The target is a head-tail adaptor protein.

Target sequence: MSNPLYTRLQATAKRLIEKYGQAGNIRRIAPPDPVTGGDGTPTDYPVKLVPMTYDQRYVDGSNVRASDRQLYISSVGLAIKPTVGDQAVTADGVTYHIIAADPNNYDGITDVVFIVQGRTNP

Starting binder sequence: QNELEKLKKSEKNIRNLFRSFRDLVESINSFLSSSSSGSSSSSSPSSLLSAIYDFYESIKAEAEADGDDDDEELEDDVIETIEDIKKFIRKFNQ

Folding the sequences together gives this model.
């Protein structure tokens, strides 16, 4: 049973991201069809997201690079859970490979907001 | 350049706003975890109240940086969130 406070926080995250964010996509490449073979098929899932630079103090060139972005992604209406291996595409067409993802899910039910680390050249 | 400085200030304010929201979510989880397992006096209500205050101040700082109060709907949503948190604290403290 979902805690109503986490549902309220999810709604607040949606409003913040809608106000300060931009339209983008989460791209997932499906595994190849075992019958027909071939390359995996990309599917784009529309989202609202806020890309932000990392604080300069955390940039070490290894775990966090200057070109990395922290992305807040609204979970409301999203059919998938962004995870490592997915891509985040910002409004300017830049593709960030997701290398870390946190659904902020504390009750086992409610993904409050997805906070991901995105990298252009993993 | 004045435009570049404005963009850097706005980005800093927005980053601080989302950081304070993340801190609030984490503080709520910590409070709920402590309340379910322990004494109400051992939960950190002052830490939760600090996180609420920081988040509300971050909303106000961003609104002041814009120069217009077009954030009334967001401020109302934050107030409702604060009221929900207060109701939850009262329930667990009884």
């Amino acid at each position: 049973m979902s805690n109503p406070l986490y549902t309220r926080l999810q709604a607040t995250a949606k409003r913040l991201i809608e106000k300060y964010g931009q339209a983008g996509n989460i791209r997932r490449i499906a595994p190849p069809d075992p019958v027909t073979g071939g390359d995996g098929t990309p599917t784009d899932y529309p989202v609202k997201l806020v890309p932000m630079t990392y604080d300069q103090r955390y940039v070490d060139g290894s775990n966090v690079r200057a070109s990395d972005r922290q992305l807040y992604i609204s979970s409301v209406g999203l059919a998938i859970k962004p995870t490592v291996g997915d891509q985040a595409v910002t409004a300017d067409g830049v593709t960030y490979h997701i290398i870390a993802a946190d659904p902020n899910n504390y009750d086992g039910i409610t993904d409050v907001v997805f906070i991901v680390q995105g990298r252009t050249n993993p | 350049q004045n435009e570049l400085e404005k963009l850097k200030k706005s980005e800093k304010n927005i980053r601080n706003l989302f950081r304070s929201f993340r801190d609030l979510v984490e503080s709520i989880n910590s409070f709920l975890s402590s309340s379910s397992s322990g004494s109400s006096s051992s939960s950190s209500p002052s830490s939760l109240l600090s996180a609420i205050y920081d988040f509300y101040e971050s909303i106000k700082a961003e609104a002041e940086a814009d120069g217009d109060d077009d954030d009334e709907e967001l401020e109302d949503d934050v107030i409702e969130t604060i009221e929900d948190i207060k109701k939850f604290i009262r329930k667990f403290n009884q």

All structures and binding effects here are computed, not measured, and the predictions could be mistaken.

## Design 1

Q: Judge the E62R+D77E variant: does predicted binding to the target drop?

A: No, it holds steady. Position 62, on the binder's second helix, touches target Y20 with either side chain. On the third helix, E77 gives up aspartate's salt bridges to target R8 and R15, but still hydrogen-bonds to T12 and lies against A11 and R15. The starting sequence remains the working design.

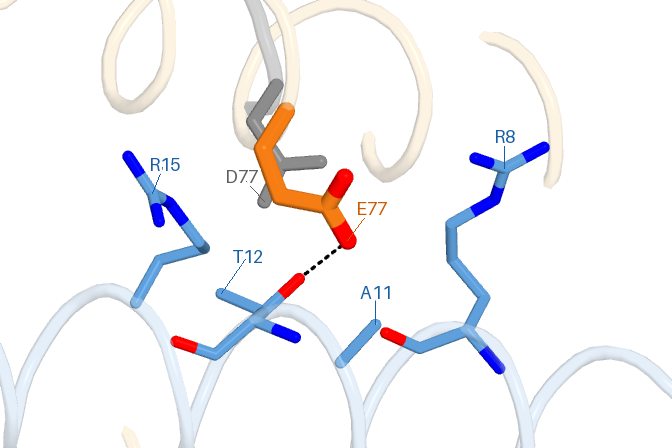
D77E beside target R8, A11, T12 and R15, with the old side chain gray, the new one orange and target residues blue. Only one of the repeated predictions is pictured each time, with dashes for its possible hydrogen bonds; the description keeps to bonds found in a majority of the models.

## Design 2

Q: Would F21M+V25R+F55L+E73I be expected to disrupt binding?

A: Yes, severely. The variant has no reliable modelled placement, so only the old contacts offer clues. Binder F21, V25 and F55 covered a largely nonpolar patch including target L9, L16 and V112, while E73 paired with target R15. Removing aromatic rings and putting a charge on that patch could both be costly.

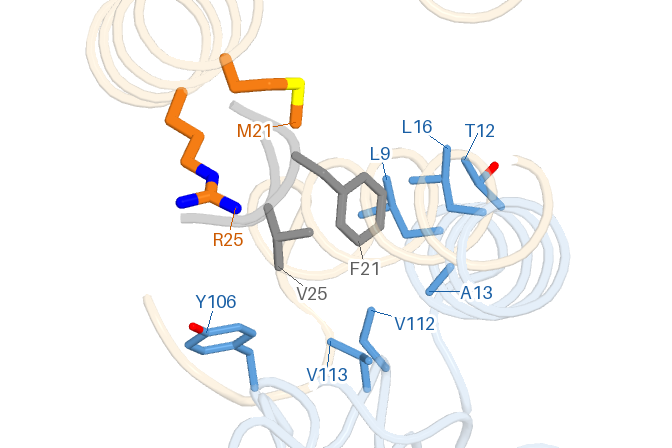
F21M and V25R laid onto the earlier design's pose, near target L9, L16 and Y106.

## Design 3

Q: Does V25L+N29R make this a better binder in the prediction?

A: Yes, it does. On the first helix, V25 touched target L9, Y106 and V112; L25 meets N104 and Y106, with a backbone hydrogen bond to the latter. R29 trades asparagine's hydrogen bond to target Y6 for a salt bridge to D102 and a hydrogen bond to N104. Arginine's reach and charge plausibly suit this acidic, polar spot, though the mutations share the credit. This becomes the working design.

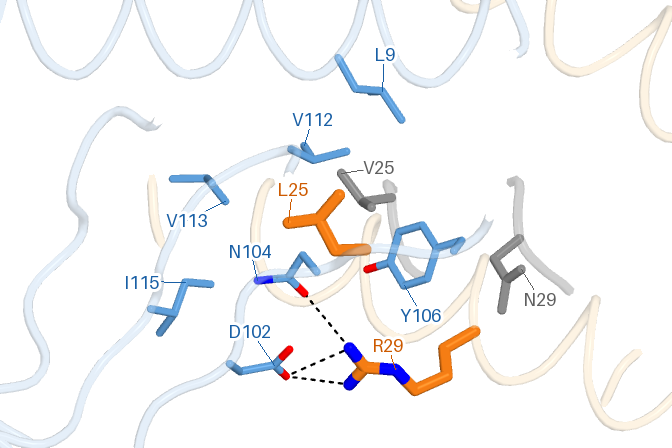
V25L and N29R with target D102, N104 and Y106.

## Design 4

Q: Judge I14L+F88S: does modelled binding drop?

A: Yes, it drops. Leucine preserves position 14's contact with target Y20, but at the binder's far end, the small, polar S88 only grazes target L5, which phenylalanine covered. Lost nonpolar contact is a plausible cause, although binder R29 also loses its hydrogen bond to target N104.

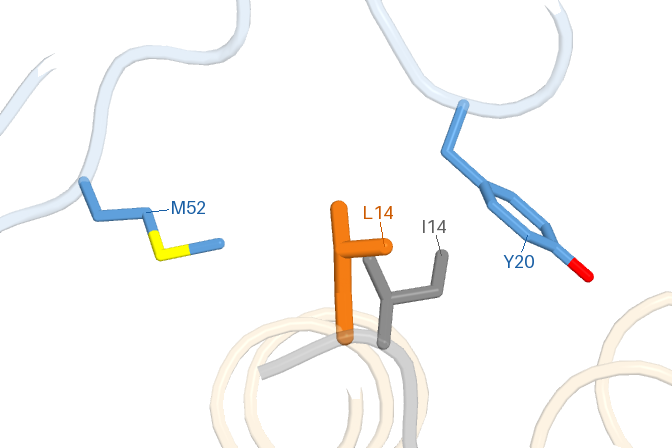
I14L near target Y20 and M52.

## Design 5

Q: Would F18M+R29N disrupt predicted binding?

A: Yes, it is disrupted. Binder F18 nestles among target L16, I17, Y20, V50, M52 and Y72, and the slimmer methionine loses I17, Y20 and V50. Returning to N29 also removes the links to target D102 and N104. Either a less well filled pocket or the missing salt bridge could be responsible.

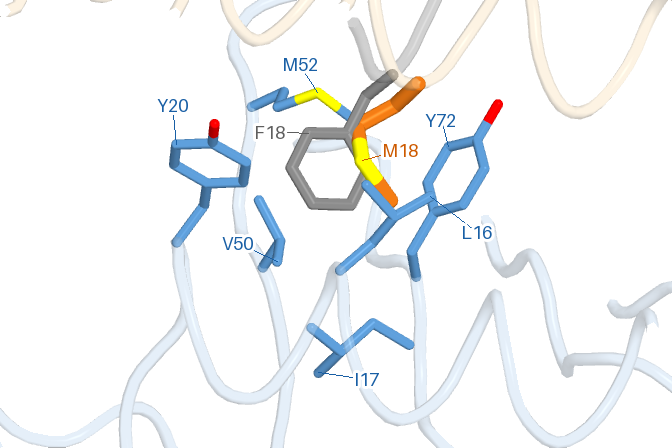
F18M among target L16, I17, Y20, V50, M52 and Y72.

## Design 6

Q: Is F21V+R22K+L24M+T81M predicted to make a better binder?

A: No, it's about the same. V21 only brushes target A13 and L16, where phenylalanine rested, but M24 and M81 both make firmer contact with target L9. K22 leaves arginine's partners, target Q70, Y72 and I115, for a salt bridge to D102 and hydrogen bonds to N104 and Y106. Gains may offset losses, and the working design stays.

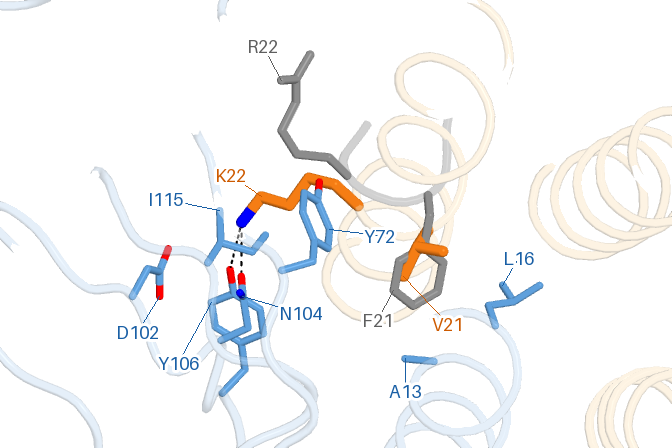
R22K and F21V with target A13, L16, D102, N104 and Y106.

## Design 7

Q: Judge R15Y+E73V+D77A+E80D: is binding expected to drop?

A: No, it holds steady. Binder position 15 exchanges hydrogen bonds to target T53 for contact with M52. V73 and A77 both forfeit salt bridges to target R15, while D80 keeps the one to R8. Those lost polar links may be dispensable, or offset by a new pairing of binder D66 with target K19. Nothing is carried forward.

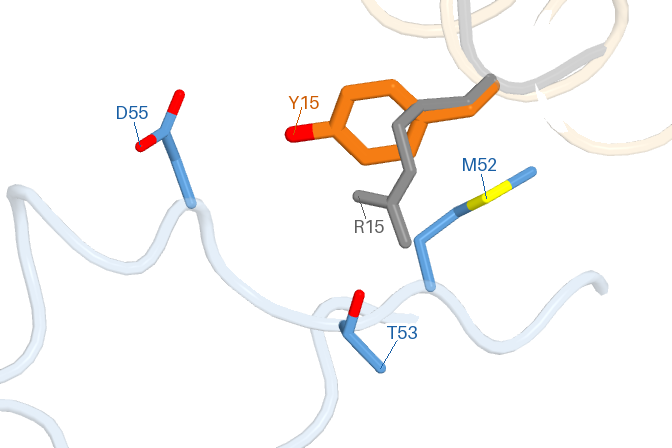
R15Y near target M52, T53 and D55.

## Design 8

Q: Would L24M+E73T disrupt binding in the model?

A: Yes, it would. M24 skims target L9 much as leucine did, and the short, neutral T73 cannot keep glutamate's salt bridge to target R15. That loss may matter, but design 7 gave up the same bridge with no net cost, so it is an incomplete explanation.

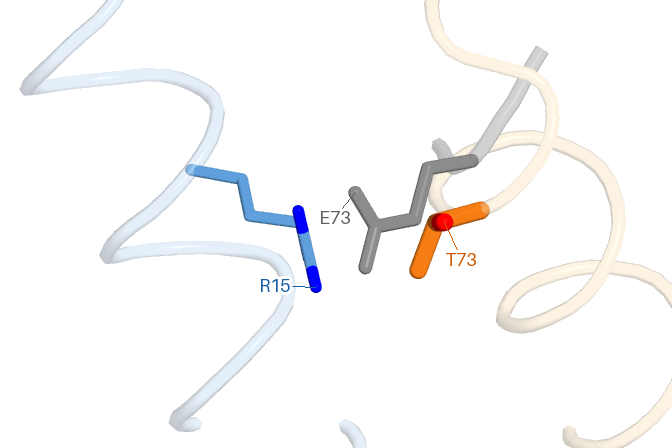
E73T beside target R15.

## Design 9

Q: Does L24M+E62D make a better binder, as computed?

A: No, a worse one. M24 again makes only glancing contact with target L9. Shortening the binder's acid at 62 replaces side-by-side contact with target Y20 with a hydrogen bond. These small shifts don't explain the decline.

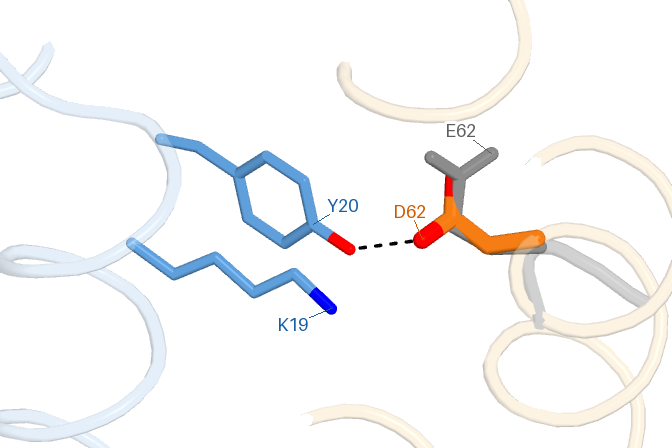
E62D near target K19 and Y20.

## Design 10

Q: Judge R15S+L24Y+D71Y+L74W: does predicted binding drop?

A: Yes, it drops. Y24 settles against target L9, and W74 adds T12 to leucine's contacts with target R15 and L16. However, S15 loses the hydrogen bonds to target T53, and Y71 gives up the salt bridge to K19 without finding a stable partner. The added bulk apparently fails to compensate.

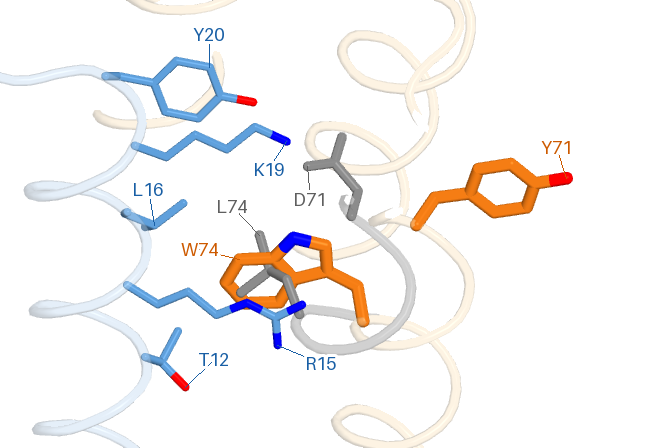
L74W and D71Y with target T12, R15, L16, K19 and Y20.

## Design 11

Q: Would F21I+L24M+R29N+D71F be expected to disrupt binding?

A: Yes, and badly. I21 retains contact with target A13 and L16, M24 reaches L9, and F71 swaps the K19 salt bridge for contact with K19 and Y20. N29 loses its predecessor's links to target D102 and N104, while binder F18 and R22 lose hydrogen bonds to target Y72 and Q70. A loosened grip along the first helix may be the cause.

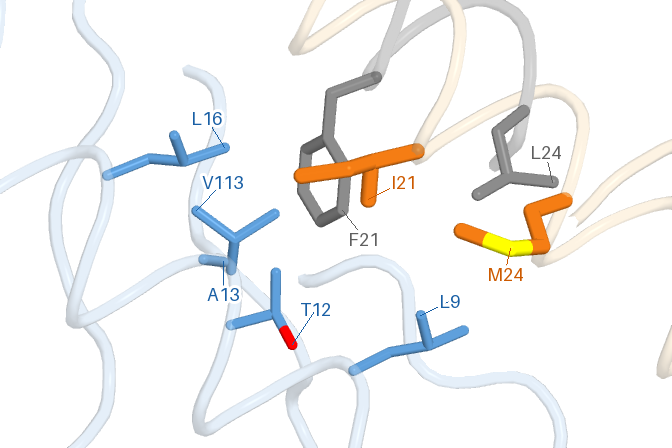
F21I and L24M near target L9, A13 and L16.

## Design 12

Q: Does F55N+T81Q give a better predicted binder?

A: No, a worse one. Q81 improves on threonine's light contacts, lying against target R8 and L9 and hydrogen-bonding to T12. But binder F55 covered target T12 and L16, and asparagine makes no lasting contact. Losing a large nonpolar ring, which may also support the binder's fold, likely outweighs the gain.

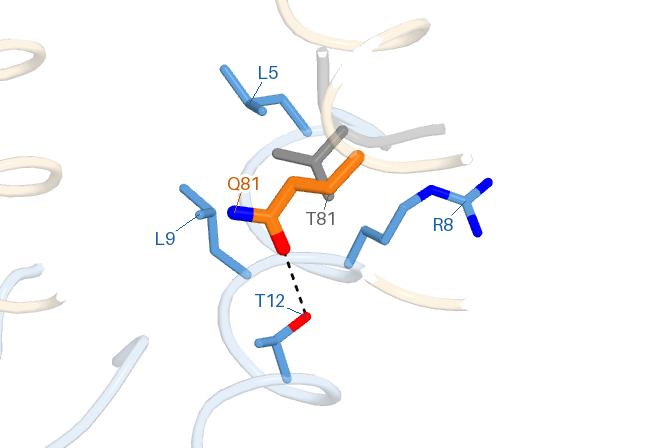
T81Q with target L5, R8, L9 and T12.

## Design 13

Q: Judge R22Y+L24R+F55L+E73P: does computed binding drop?

A: Yes, sharply, and the model cannot place the binder with any certainty. The mutations remove the arginine that bonded to target Q70, the ring against L16 and the acid paired with R15. They also put a charge near target L9 and a proline in the binder's third helix, which could distort it. No single culprit can be identified.

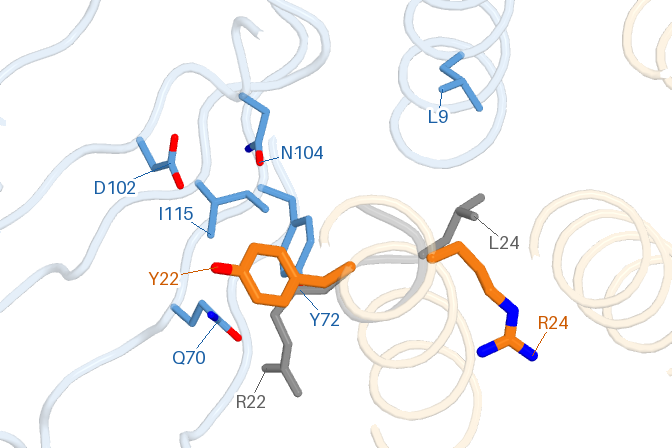
R22Y and L24R with target L9, Q70, Y72 and I115.

## Design 14

Q: Would L32M+D84E disrupt modelled binding?

A: No, it looks undisturbed. M32 has a lighter hold on target Y106 than leucine had. E84 still touches target L5 but loses the salt bridge to R8, which pairs with binder D77 instead. The acids around that arginine seem able to stand in for one another. The working design is unchanged.

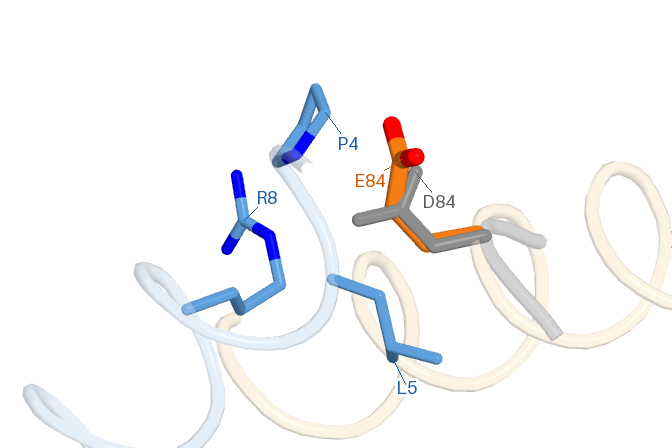
D84E near target P4, L5 and R8.

## Design 15

Q: Is F21H+D71E expected to make a better binder?

A: No, a worse one. E71 keeps the salt bridge to target K19 and adds a hydrogen bond to Y20. H21 still touches target L16 but loses A13. A polar ring may suit this nonpolar patch poorly, since the smaller but greasy valine was tolerated in design 6, albeit alongside other mutations.

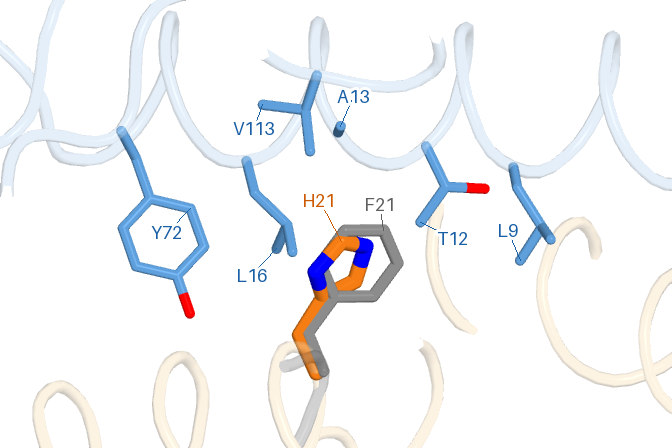
F21H near target L9, T12, A13 and L16.

## Design 16

Q: Judge D71I+E80K: does predicted binding drop?

A: No, it climbs. I71 abandons the salt bridge to target K19, and K80 replaces the one to R8 with a like charge close by. Elsewhere, binder F21 regains target L9, E62 hydrogen-bonds to Y20 and D66 pairs with K19. These shifts may help, but the mutated residues' own contacts don't explain the gain. This is the new working design.

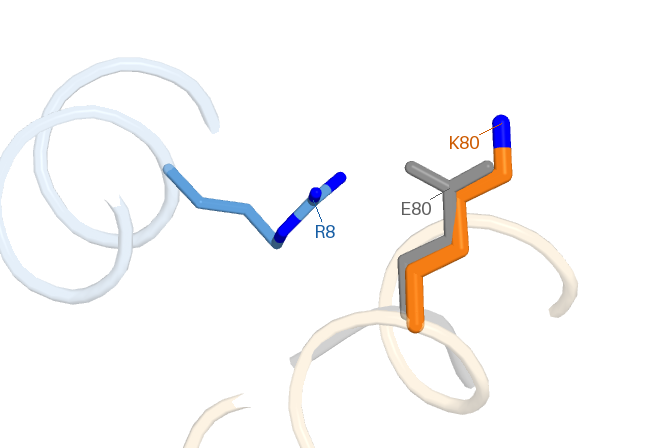
E80K beside target R8.

## Design 17

Q: Would L17I+D70E+L74I+D77L be predicted to disrupt binding?

A: No, it enhances binding. Position 17 shifts from target Y20 to L16, the longer E70 reaches K19, and I74 keeps R15 and L16 while losing T12. L77 gives up polar bonds to target R8 and T12 but still rests against R8. Binder I71 also settles onto target K19 and Y20. Nonpolar contact with the carbon stems of these basic residues may be what helps. All four mutations are kept.

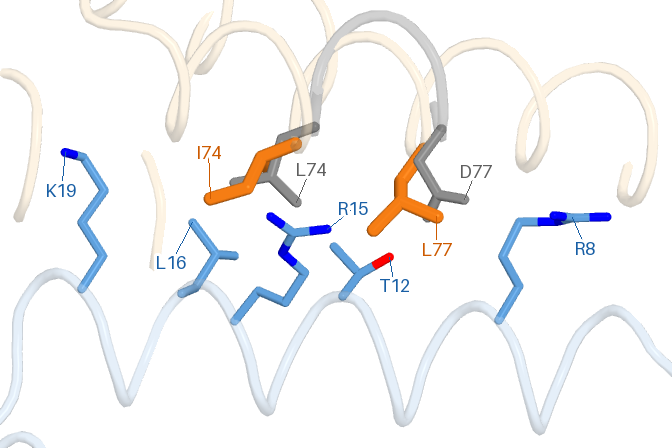
L74I and D77L with target R8, T12, R15, L16 and K19.

## What the target wants

The best design overall is design 17, which also carries V25L+N29R and D71I+E80K and is predicted to bind far better than the start.

Final sequence: QNELEKLKKSEKNIRNIFRSFRDLLESIRSFLSSSSSGSSSSSSPSSLLSAIYDFYESIKAEAEADGDDEIEEIEDLVIKTIEDIKKFIRKFNQ

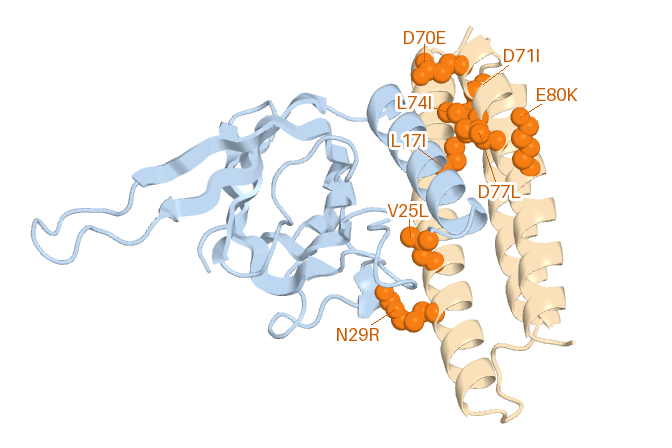
The final complex, with the target pale blue, the binder pale orange and side chains that differ from the start as orange spheres.

The predictions favor a nonpolar core, though no mutation was tested alone. Binder F18 fills the pocket around target I17, Y20, M52 and Y72, F21 covers L9 and A13, and F55 and I74 meet L16. Binder I85 and F88 cover target L5.

Around target Y106, they favor leucine at binder position 25 together with arginine at 29, which reaches D102 and N104. Binder R22 bonds to target Q70, and lysine was tolerated there in one combination.

The target's R8, R15 and K19 need not be surrounded by acids. The final binder keeps salt bridges from D84, E73 and D68, but does well in the model with nonpolar side chains at 71 and 77, and even lysine at 80.

The predictions argue against shrinking F18, F55 or F88, reverting R29, or placing polar or charged side chains at binder positions 21, 24 and 25 beside the target's nonpolar patch. Every design that did so came out worse.